Side-chain swaps in a minibinder against the thioesterase PaaI

The starting design is a 93-residue minibinder modelled against the acyl-coenzyme A thioesterase PaaI from Micrococcaceae. None of these binders has been made or tested, so all structures and outcomes are predictions.

Target sequence: MTETAHHPMLAEDRVARWLGVTLEAAEKDHARIRMTLTEDQHNGFGLAHGGAVFAFADTCFALTCNDPASDGSTLTVASGVDVNFLAATRAGQTLVAEGRLVAATGRSAVYDITVTTDDGTSVAAFRGRSRTIPAPGR

Starting design: GVKEYEVLGFKIKAKEDVASNFPDGVRLRNEFVENDDGTASLQVFHIKPDGKPEVIMSARFPADPDEDKLAERTSAAHKALTILMIELAKRNS

Modelled complex:
């Protein structure tokens, strides 16, 4: 029997809702999410806009660096990102983003997020640097 | 051209073509900068093929000597920039 994936941060994420993100895996230092590109997310040439791909990777980054089992005493936030776009996309394609920890020391960490089409084409490579802070209002 | 937007309480300057297609070879990087006037900026750069950076979006906000408060505010600015990228994509689709 497999555990149903969940992440508390995803439920209230407006960006993830607009993108149509579904969660396939979430655990400490790992997340995998999926979306299918819509016409609303393309530029005037019928290609997916880089902003939507960026936001999809960034959503995965936030889920990857915030343990879904956390007690909420801390929050891990983005301190810097770098993204390389490797291939154009089109409406109707399904994208998968998968994030994993690269290295961590103290309250700083680096994560890699890959974005691929569901048939295996690499769309983007995203590296995020994070900092863990006390949760706001504590 | 460059236009100014307001998202989540952040004033953001962005190039009108920021919503353009990003084919292979395109790289974006954001960078945090503390300014001389008690503010900070989070800037998004397009790294051109010749290696020269071009600022395509920028948010300016108050700095804070408390590193945790500054990190929280910088992360909120990052979210605002991401939302603006999406909203500009909707307008240009």
């Amino acid at each position: 029997m497999t555990e149903t994936a969940h992440h508390p941060m995803l439920a209230e994420d407006r960006v993830a809702r607009w993108l149509g993100v579904t969660l396939e895996a979430a655990e400490k230092d790992h997340a995998r999410i999926r979306m299918t590109l819509t016409e609303d997310q393309h530029n005037g040439f019928g290609l997916a806009h880089g902003g939507a791909v960026f936001a999809f990777a960034d959503t995965c980054f936030a889920l990857t660096c915030n343990d879904p089992a956390s007690d909420g005493s801390t929050l891990t936030v983005a301190s810097g990102v770098d993204v390389n776009f490797l291939a154009a996309t089109r409406a109707g394609q399904t994208l998968v983003a998968e994030g994993r920890l690269v290295a961590a020391t103290g309250r700083s960490a680096v994560y890699d997020i890959t974005v691929t089409t569901d048939d295996g084409t690499s769309v983007a490579a995203f590296r995020g640097r994070s900092r863990t802070i006390p949760a706001p209002g504590r | 051209g460059v236009k100014e937007y307001e998202v989540l309480g952040f004033k953001i300057k962005a190039k009108e073509d920021v919503a353009s297609n990003f084919p292979d070879g395109v790289r974006l990087r954001n960078e945090f900068v503390e300014n001389d006037d008690g503010t900070a900026s989070l800037q998004v750069f397009h790294i051109k093929p010749d290696g020269k950076p071009e600022v395509i979006m920028s948010a300016r906000f108050p700095a804070d000597p408390d590193e945790d408060k500054l990190a929280e505010r910088t992360s909120a600015a990052h979210k605002a920039l991401t939302i603006l990228m999406i909203e500009l994509a909707k307008r240009n689709s």

The binder's third strand, G25 to N30, pairs through its backbone with target V81, V83 and F85, and the preceding loop reaches target H49. The binder's helix runs from target R107 and R131, past target V77, D58 and F54, to target V15 and W18. Each variant is built on the parent, the best design so far, which at first is the starting design. Residues belong to the binder unless marked as the target's.

The first variant makes two helix swaps, S75L and I83M. S75 rests on target V77, and I83 on target V15. It scores far below the parent. L75 reaches target L75 and V77, but H78 comes away from target A78 and V81, and M83 only grazes target V15. Extra bulk at 75 may prop the helix off the surface, though neither swap is tested alone.

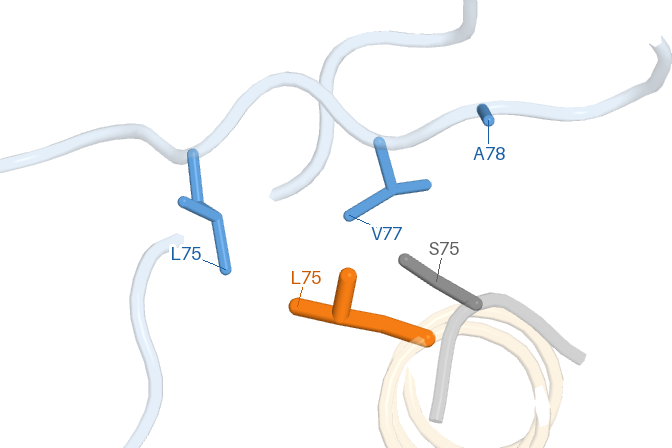
S75L beside target L75, V77 and A78, with the old side chain gray, the new one orange and target residues blue. Each close-up shows one of several predicted models, with close polar atoms joined by dashes; the text goes by what most predictions agree on, which may be fewer bonds.

D68A and H78Y also alter the helix. D68 forms salt bridges with target R107 and R131, while H78 hydrogen-bonds to target D58 amid target F54, A78 and V81. Predicted affinity decreases. A68 cannot form the bridges, and Y78 keeps the hydrogen bond but leaves target A78 and V81. Either the missing charge or the larger ring could be responsible.

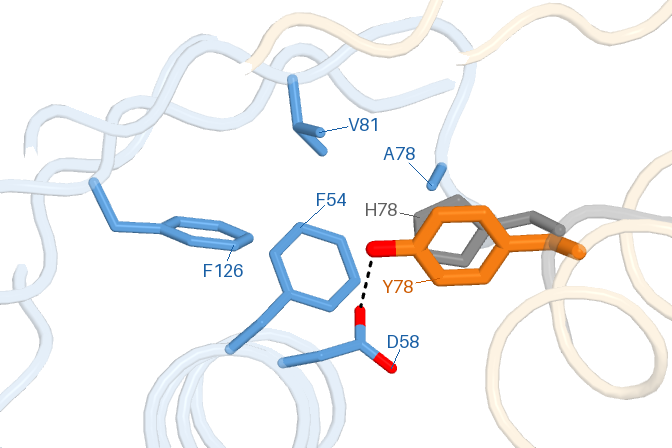
H78Y with target F54, D58, A78 and V81.

N21W changes a loop residue that brushes target N43 and L47, and V26M a strand residue lying against target F85. Predicted binding is about the same. W21 finds little to touch, and M26 loses the side-chain contact but keeps its backbone bond to target F85, which may be what matters at 26.

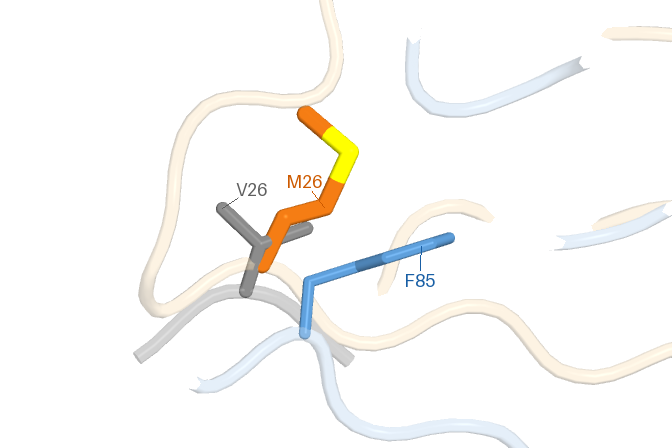
V26M next to target F85.

S20A comes with M85I. The loop backbone at S20 hydrogen-bonds to target H49, and M85 in the helix covers target G51 and F54. This variant scores level with the parent. Those contacts all survive, probably because the backbone bond needs no hydroxyl and isoleucine offers a similar nonpolar surface.

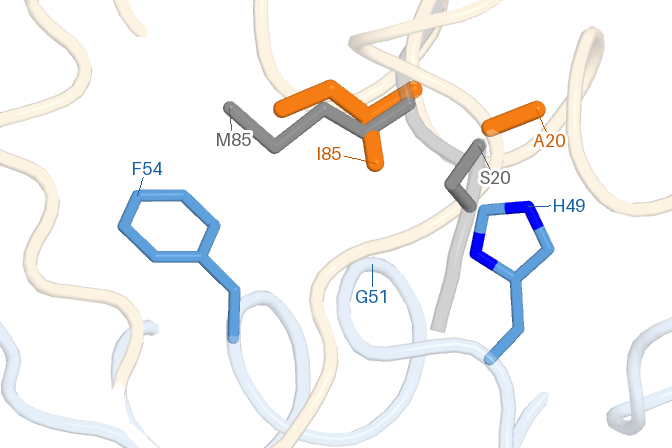
M85I and S20A with target H49, G51 and F54.

H78F replaces the histidine bonded to target D58, and N92K changes a residue at the helix end with no lasting target contact. The result is a predicted loss. F78 touches the same neighbours but cannot hydrogen-bond, while K92 stays free. The likely cost is a target carboxylate left against a nonpolar ring without its partner.

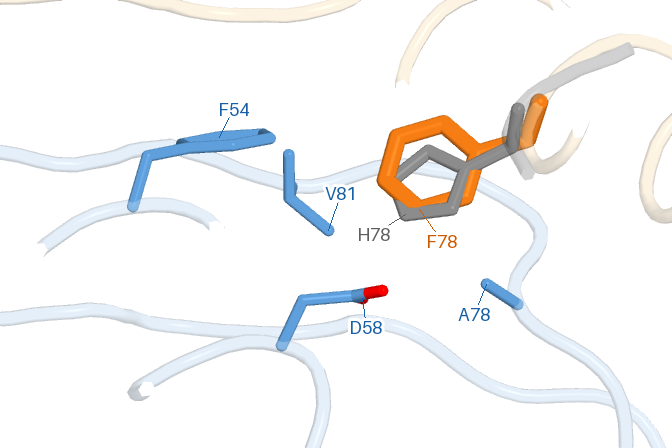
H78F among target F54, D58, A78 and V81.

In the loop, F22H and D24L replace a ring resting on target G50 and F85 and an acid touching target L86. Predicted affinity holds steady. H22 makes only glancing contact and G25 loses its backbone bond to target F85, while L24 spreads over target L86 and A87. These effects may offset each other.

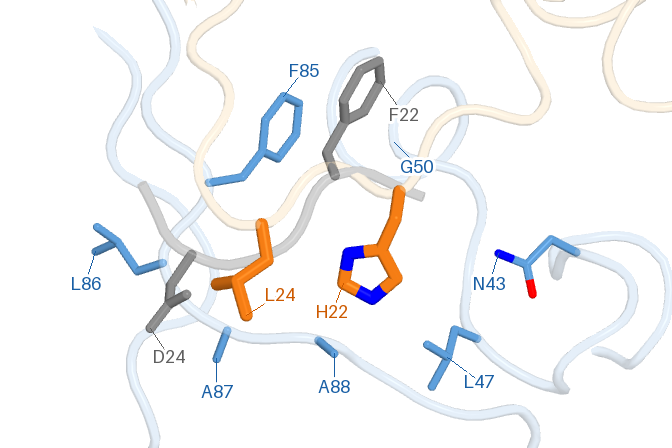
F22H and D24L with target G50, F85, L86 and A87.

R27N and L28R sit mid-strand, where R27 forms a salt bridge with target D82 and L28 nestles against target V83 and F85. The variant is predicted to bind worse. N27 trades the bridge for a hydrogen bond to target N84. R28 keeps its backbone pairing but loses side-chain contact with target V83, and F22 lifts from target G50 and F85. A charge in this nonpolar patch plausibly hurts, as may the missing bridge.

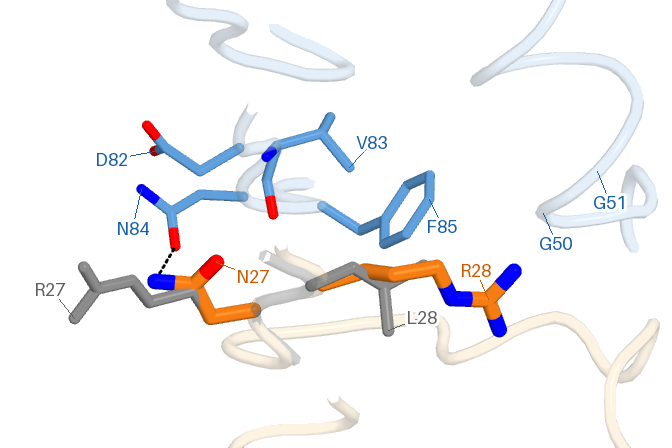
L28R and R27N along target D82, V83, N84 and F85.

S20D and L28F change the serine whose backbone holds target H49 and the leucine on target V83 and F85. Predicted binding is weaker. D20 loses the backbone bond, while F28 keeps the leucine's partners. The aspartate may unsettle the loop, or the ring may be too bulky for its site.

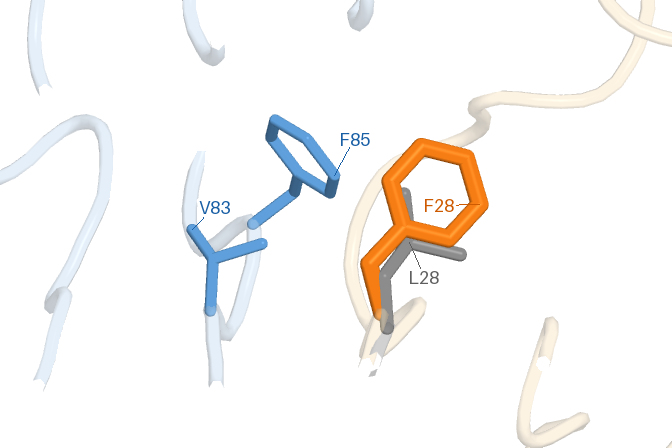
L28F against target V83 and F85.

N30S is paired with T82V. N30 touches target G80 and hydrogen-bonds to the backbone of target V81, while T82 faces target F54 and A55 from the helix. This variant scores above the parent, and both swaps are carried forward. S30 keeps the bonds with a shorter side chain, and V82 meets the same nonpolar residues without a hydroxyl. Either could be a better fit, and the contacts do not separate them.

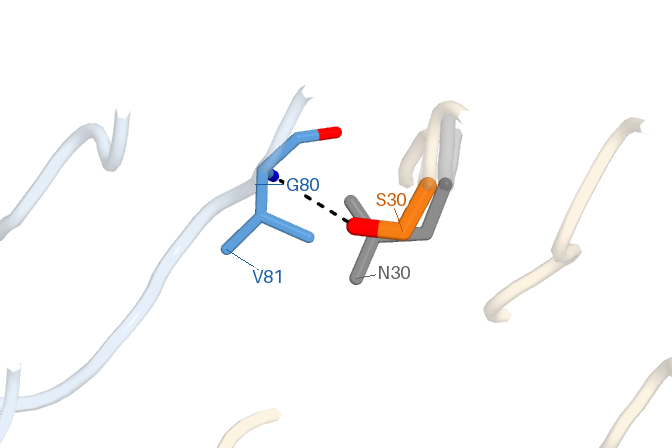
N30S beside target G80 and V81.

On this new parent, L28F returns with I86M. L28 now touches target F54 as well as V83 and F85, and I86 in the helix meets target V15, W18 and A55. Predicted affinity decreases. F28 loses target F54, and M86 shifts from target V15 toward L19 and A52. Both variants containing L28F fall behind, which suggests leucine's shape fits better, though M86 may contribute.

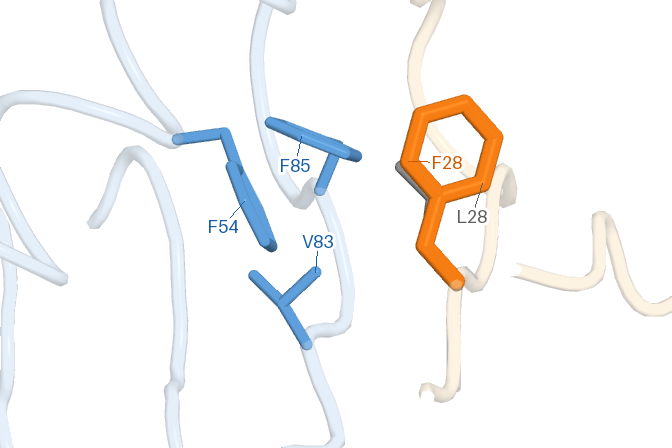
L28F with target F54, V83 and F85.

S75G, made alone, removes the side chain resting on target V77. It brings a predicted gain and joins the parent. G75 only skims target V77 and A78. Elsewhere, the S20 backbone regains its bond to target H49, and D68 loses its bridge to target R131. Glycine usually destabilizes a helix, so the benefit probably comes from letting this one settle against the target strand.

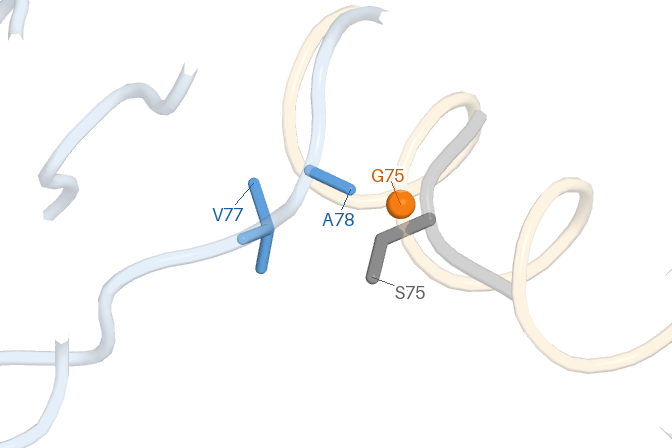
S75G facing target V77 and A78.

M85Y puts an aromatic ring where methionine leans on target F54. Predicted binding is essentially unchanged. Y85 extends to target G50 and G51, but the binder loop gives up contacts from S20 to target H49 and from D24 to target L86. The ring seems to redistribute contact without a net benefit.

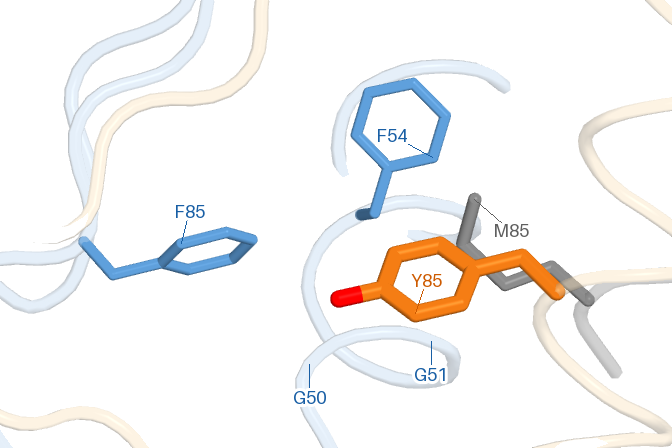
M85Y near target G50, G51, F54 and F85.

H78F is now combined with the reversion V82T. H78 hydrogen-bonds to target D58, and V82 touches target F54, A55 and D58. The variant scores below the parent. F78 again sits in the site without the bond, and T82 no longer reaches target D58. A second loss involving phenylalanine supports the inference that the histidine's polar contact matters.

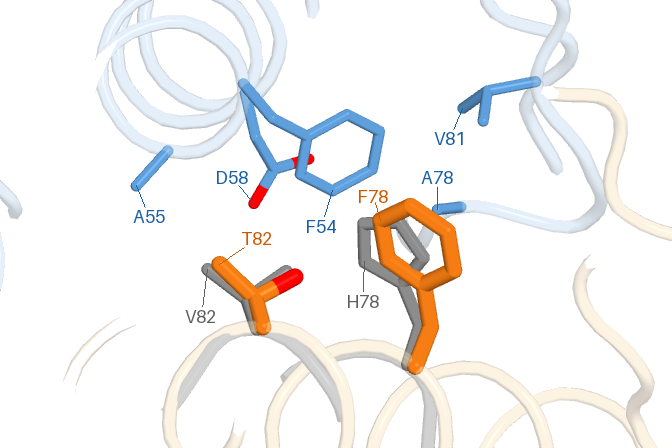
H78F and V82T with target F54, A55, D58, A78 and V81.

D68R reverses the charge paired with target R107, and A89I enlarges a helix residue touching target H49. There is no clear predicted gain or loss. R68 gives up the salt bridge but stays on target P134, while I89 adds target W18, G51 and A52. The new nonpolar contact may repay the bridge, or both may matter little.

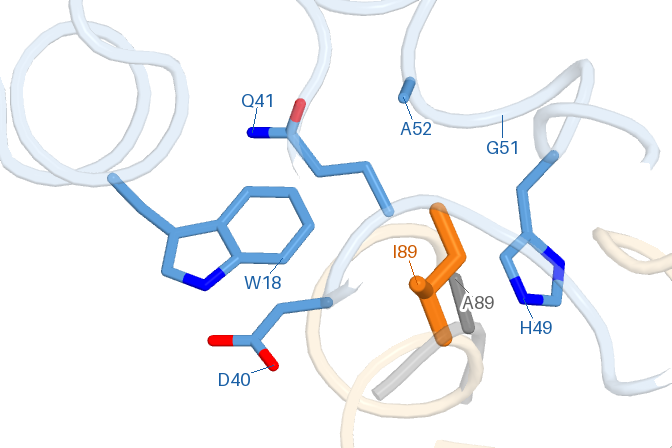
A89I among target W18, H49, G51 and A52.

A71V and N92Q alter a helix alanine against target R131 and an asparagine just brushing target H49. The variant scores about the same as the parent. V71 also reaches target I133, and Q92 has no stable partner. Position 71 appears to have room for valine without much need for it.

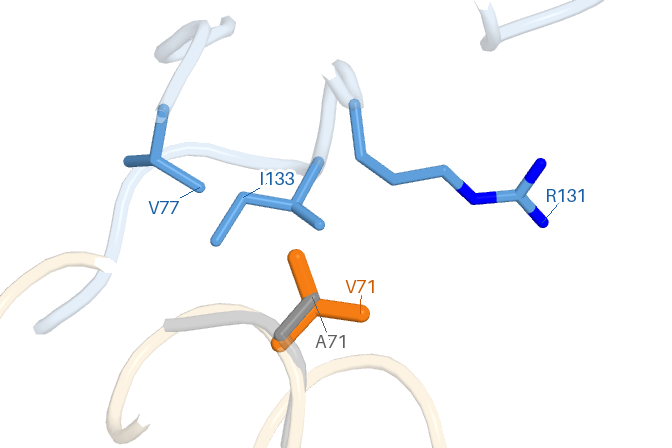
A71V with target V77, R131 and I133.

S20L and G75M enlarge the serine bonded through its backbone to target H49 and the glycine skimming target V77 and A78. Predicted binding is weaker. M75 presses on target V77, A71 leaves target R131, and neither A19 nor L20 bonds to target H49. Crowding at 75 would fit the earlier leucine and glycine results, although the disturbed loop may share the blame.

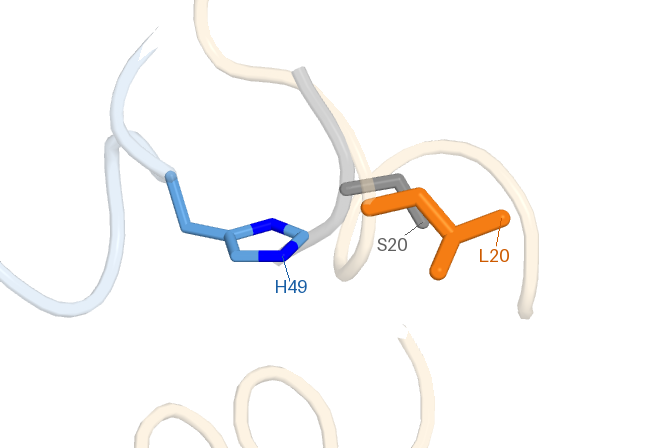
S20L beside target H49.

I83L and N92G change helix residues that only graze target V15 and H49, respectively. Predicted affinity hardly moves. L83 remains marginal and G92 makes no lasting contact, so both positions look peripheral. A salt bridge appears between K79 and target D58 without evident benefit.

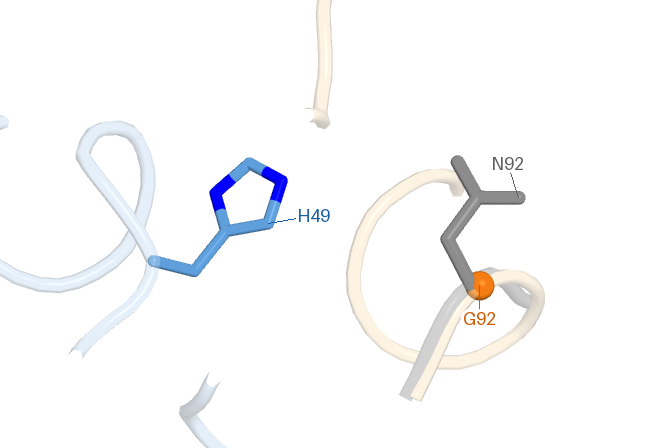
N92G near target H49.

D24P and V26M flank the start of the strand, where D24 touches target L86 and V26 lies on target F85. The variant is predicted to bind better and becomes the parent. P24 spans target L86, A87 and A88, M26 keeps the backbone pairing, and the S20 backbone switches from target H49 to G50 and G51. Proline may stiffen the loop in a useful shape. V26M appeared earlier in a neutral pair, which points toward the proline without proving it.

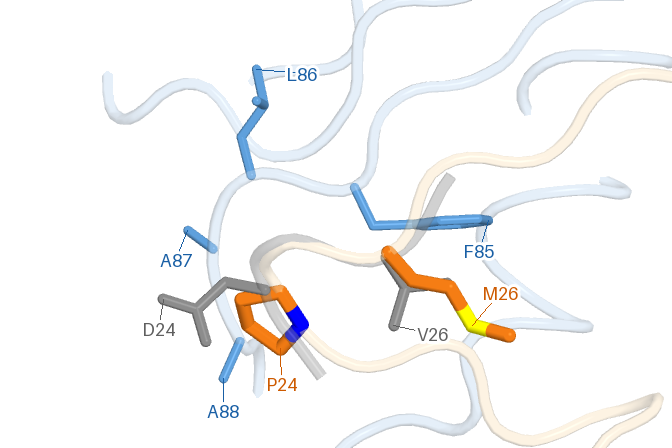
D24P and V26M along target F85, L86, A87 and A88.

V18I changes a loop residue with no persistent target contact, and V82T reverts the valine on target F54, A55 and D58. The variant scores level with the parent, which is kept. I18 stays off the interface, and T82 retains target F54 and A55. Either similarly shaped side chain seems acceptable at 82, hinting that N30S mattered more in the earlier pair.

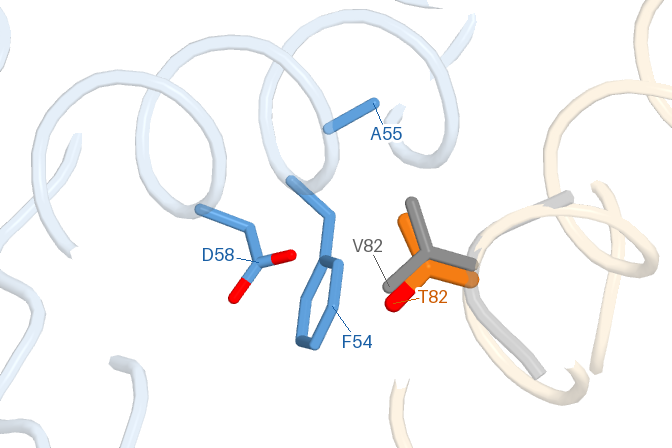
V82T with target F54, A55 and D58.

The best design carries D24P, V26M, N30S, S75G and T82V. It scores far above the starting design, and its interface is predicted with confidence.

Final design: GVKEYEVLGFKIKAKEDVASNFPPGMRLRSEFVENDDGTASLQVFHIKPDGKPEVIMSARFPADPDEDKLAERTGAAHKALVILMIELAKRNS

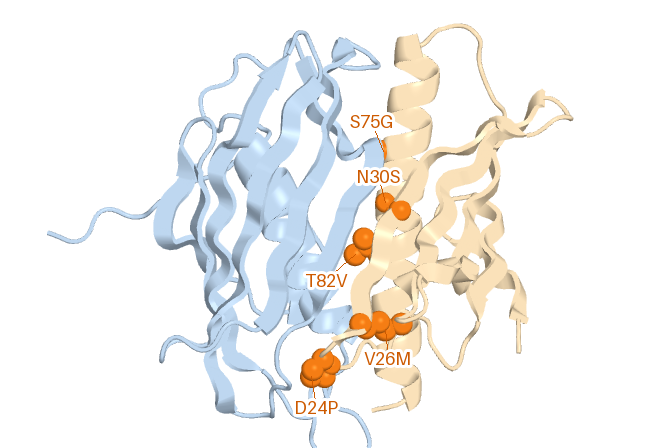
The final complex, with the target pale blue, the binder pale orange and side chains that differ from the start as orange spheres.

The predictions favor a binder that pairs a strand with target V81 to F85 and lays a helix closely alongside. On the strand, they favor arginine at 27 for target D82, leucine at 28 for target F54 and F85, and serine at 30 for the backbone of target V81. In the loop, they favor a small residue at 20 and proline at 24. On the helix, they favor glycine at 75, histidine at 78 to hydrogen-bond with target D58, valine or threonine at 82, and isoleucine at 86 against target V15 and W18. Of these preferences, only glycine at 75 rests on a single swap, and the others are inferred from pairs.

The modelled losses argue against bulk at 75, phenylalanine or tyrosine at 78, arginine or phenylalanine at 28, and aspartate or leucine at 20. Larger side chains at 71, 85 and 89 appear tolerated but bring no clear predicted gain, so close fit and a satisfied polar partner seem to count for more here than added contact.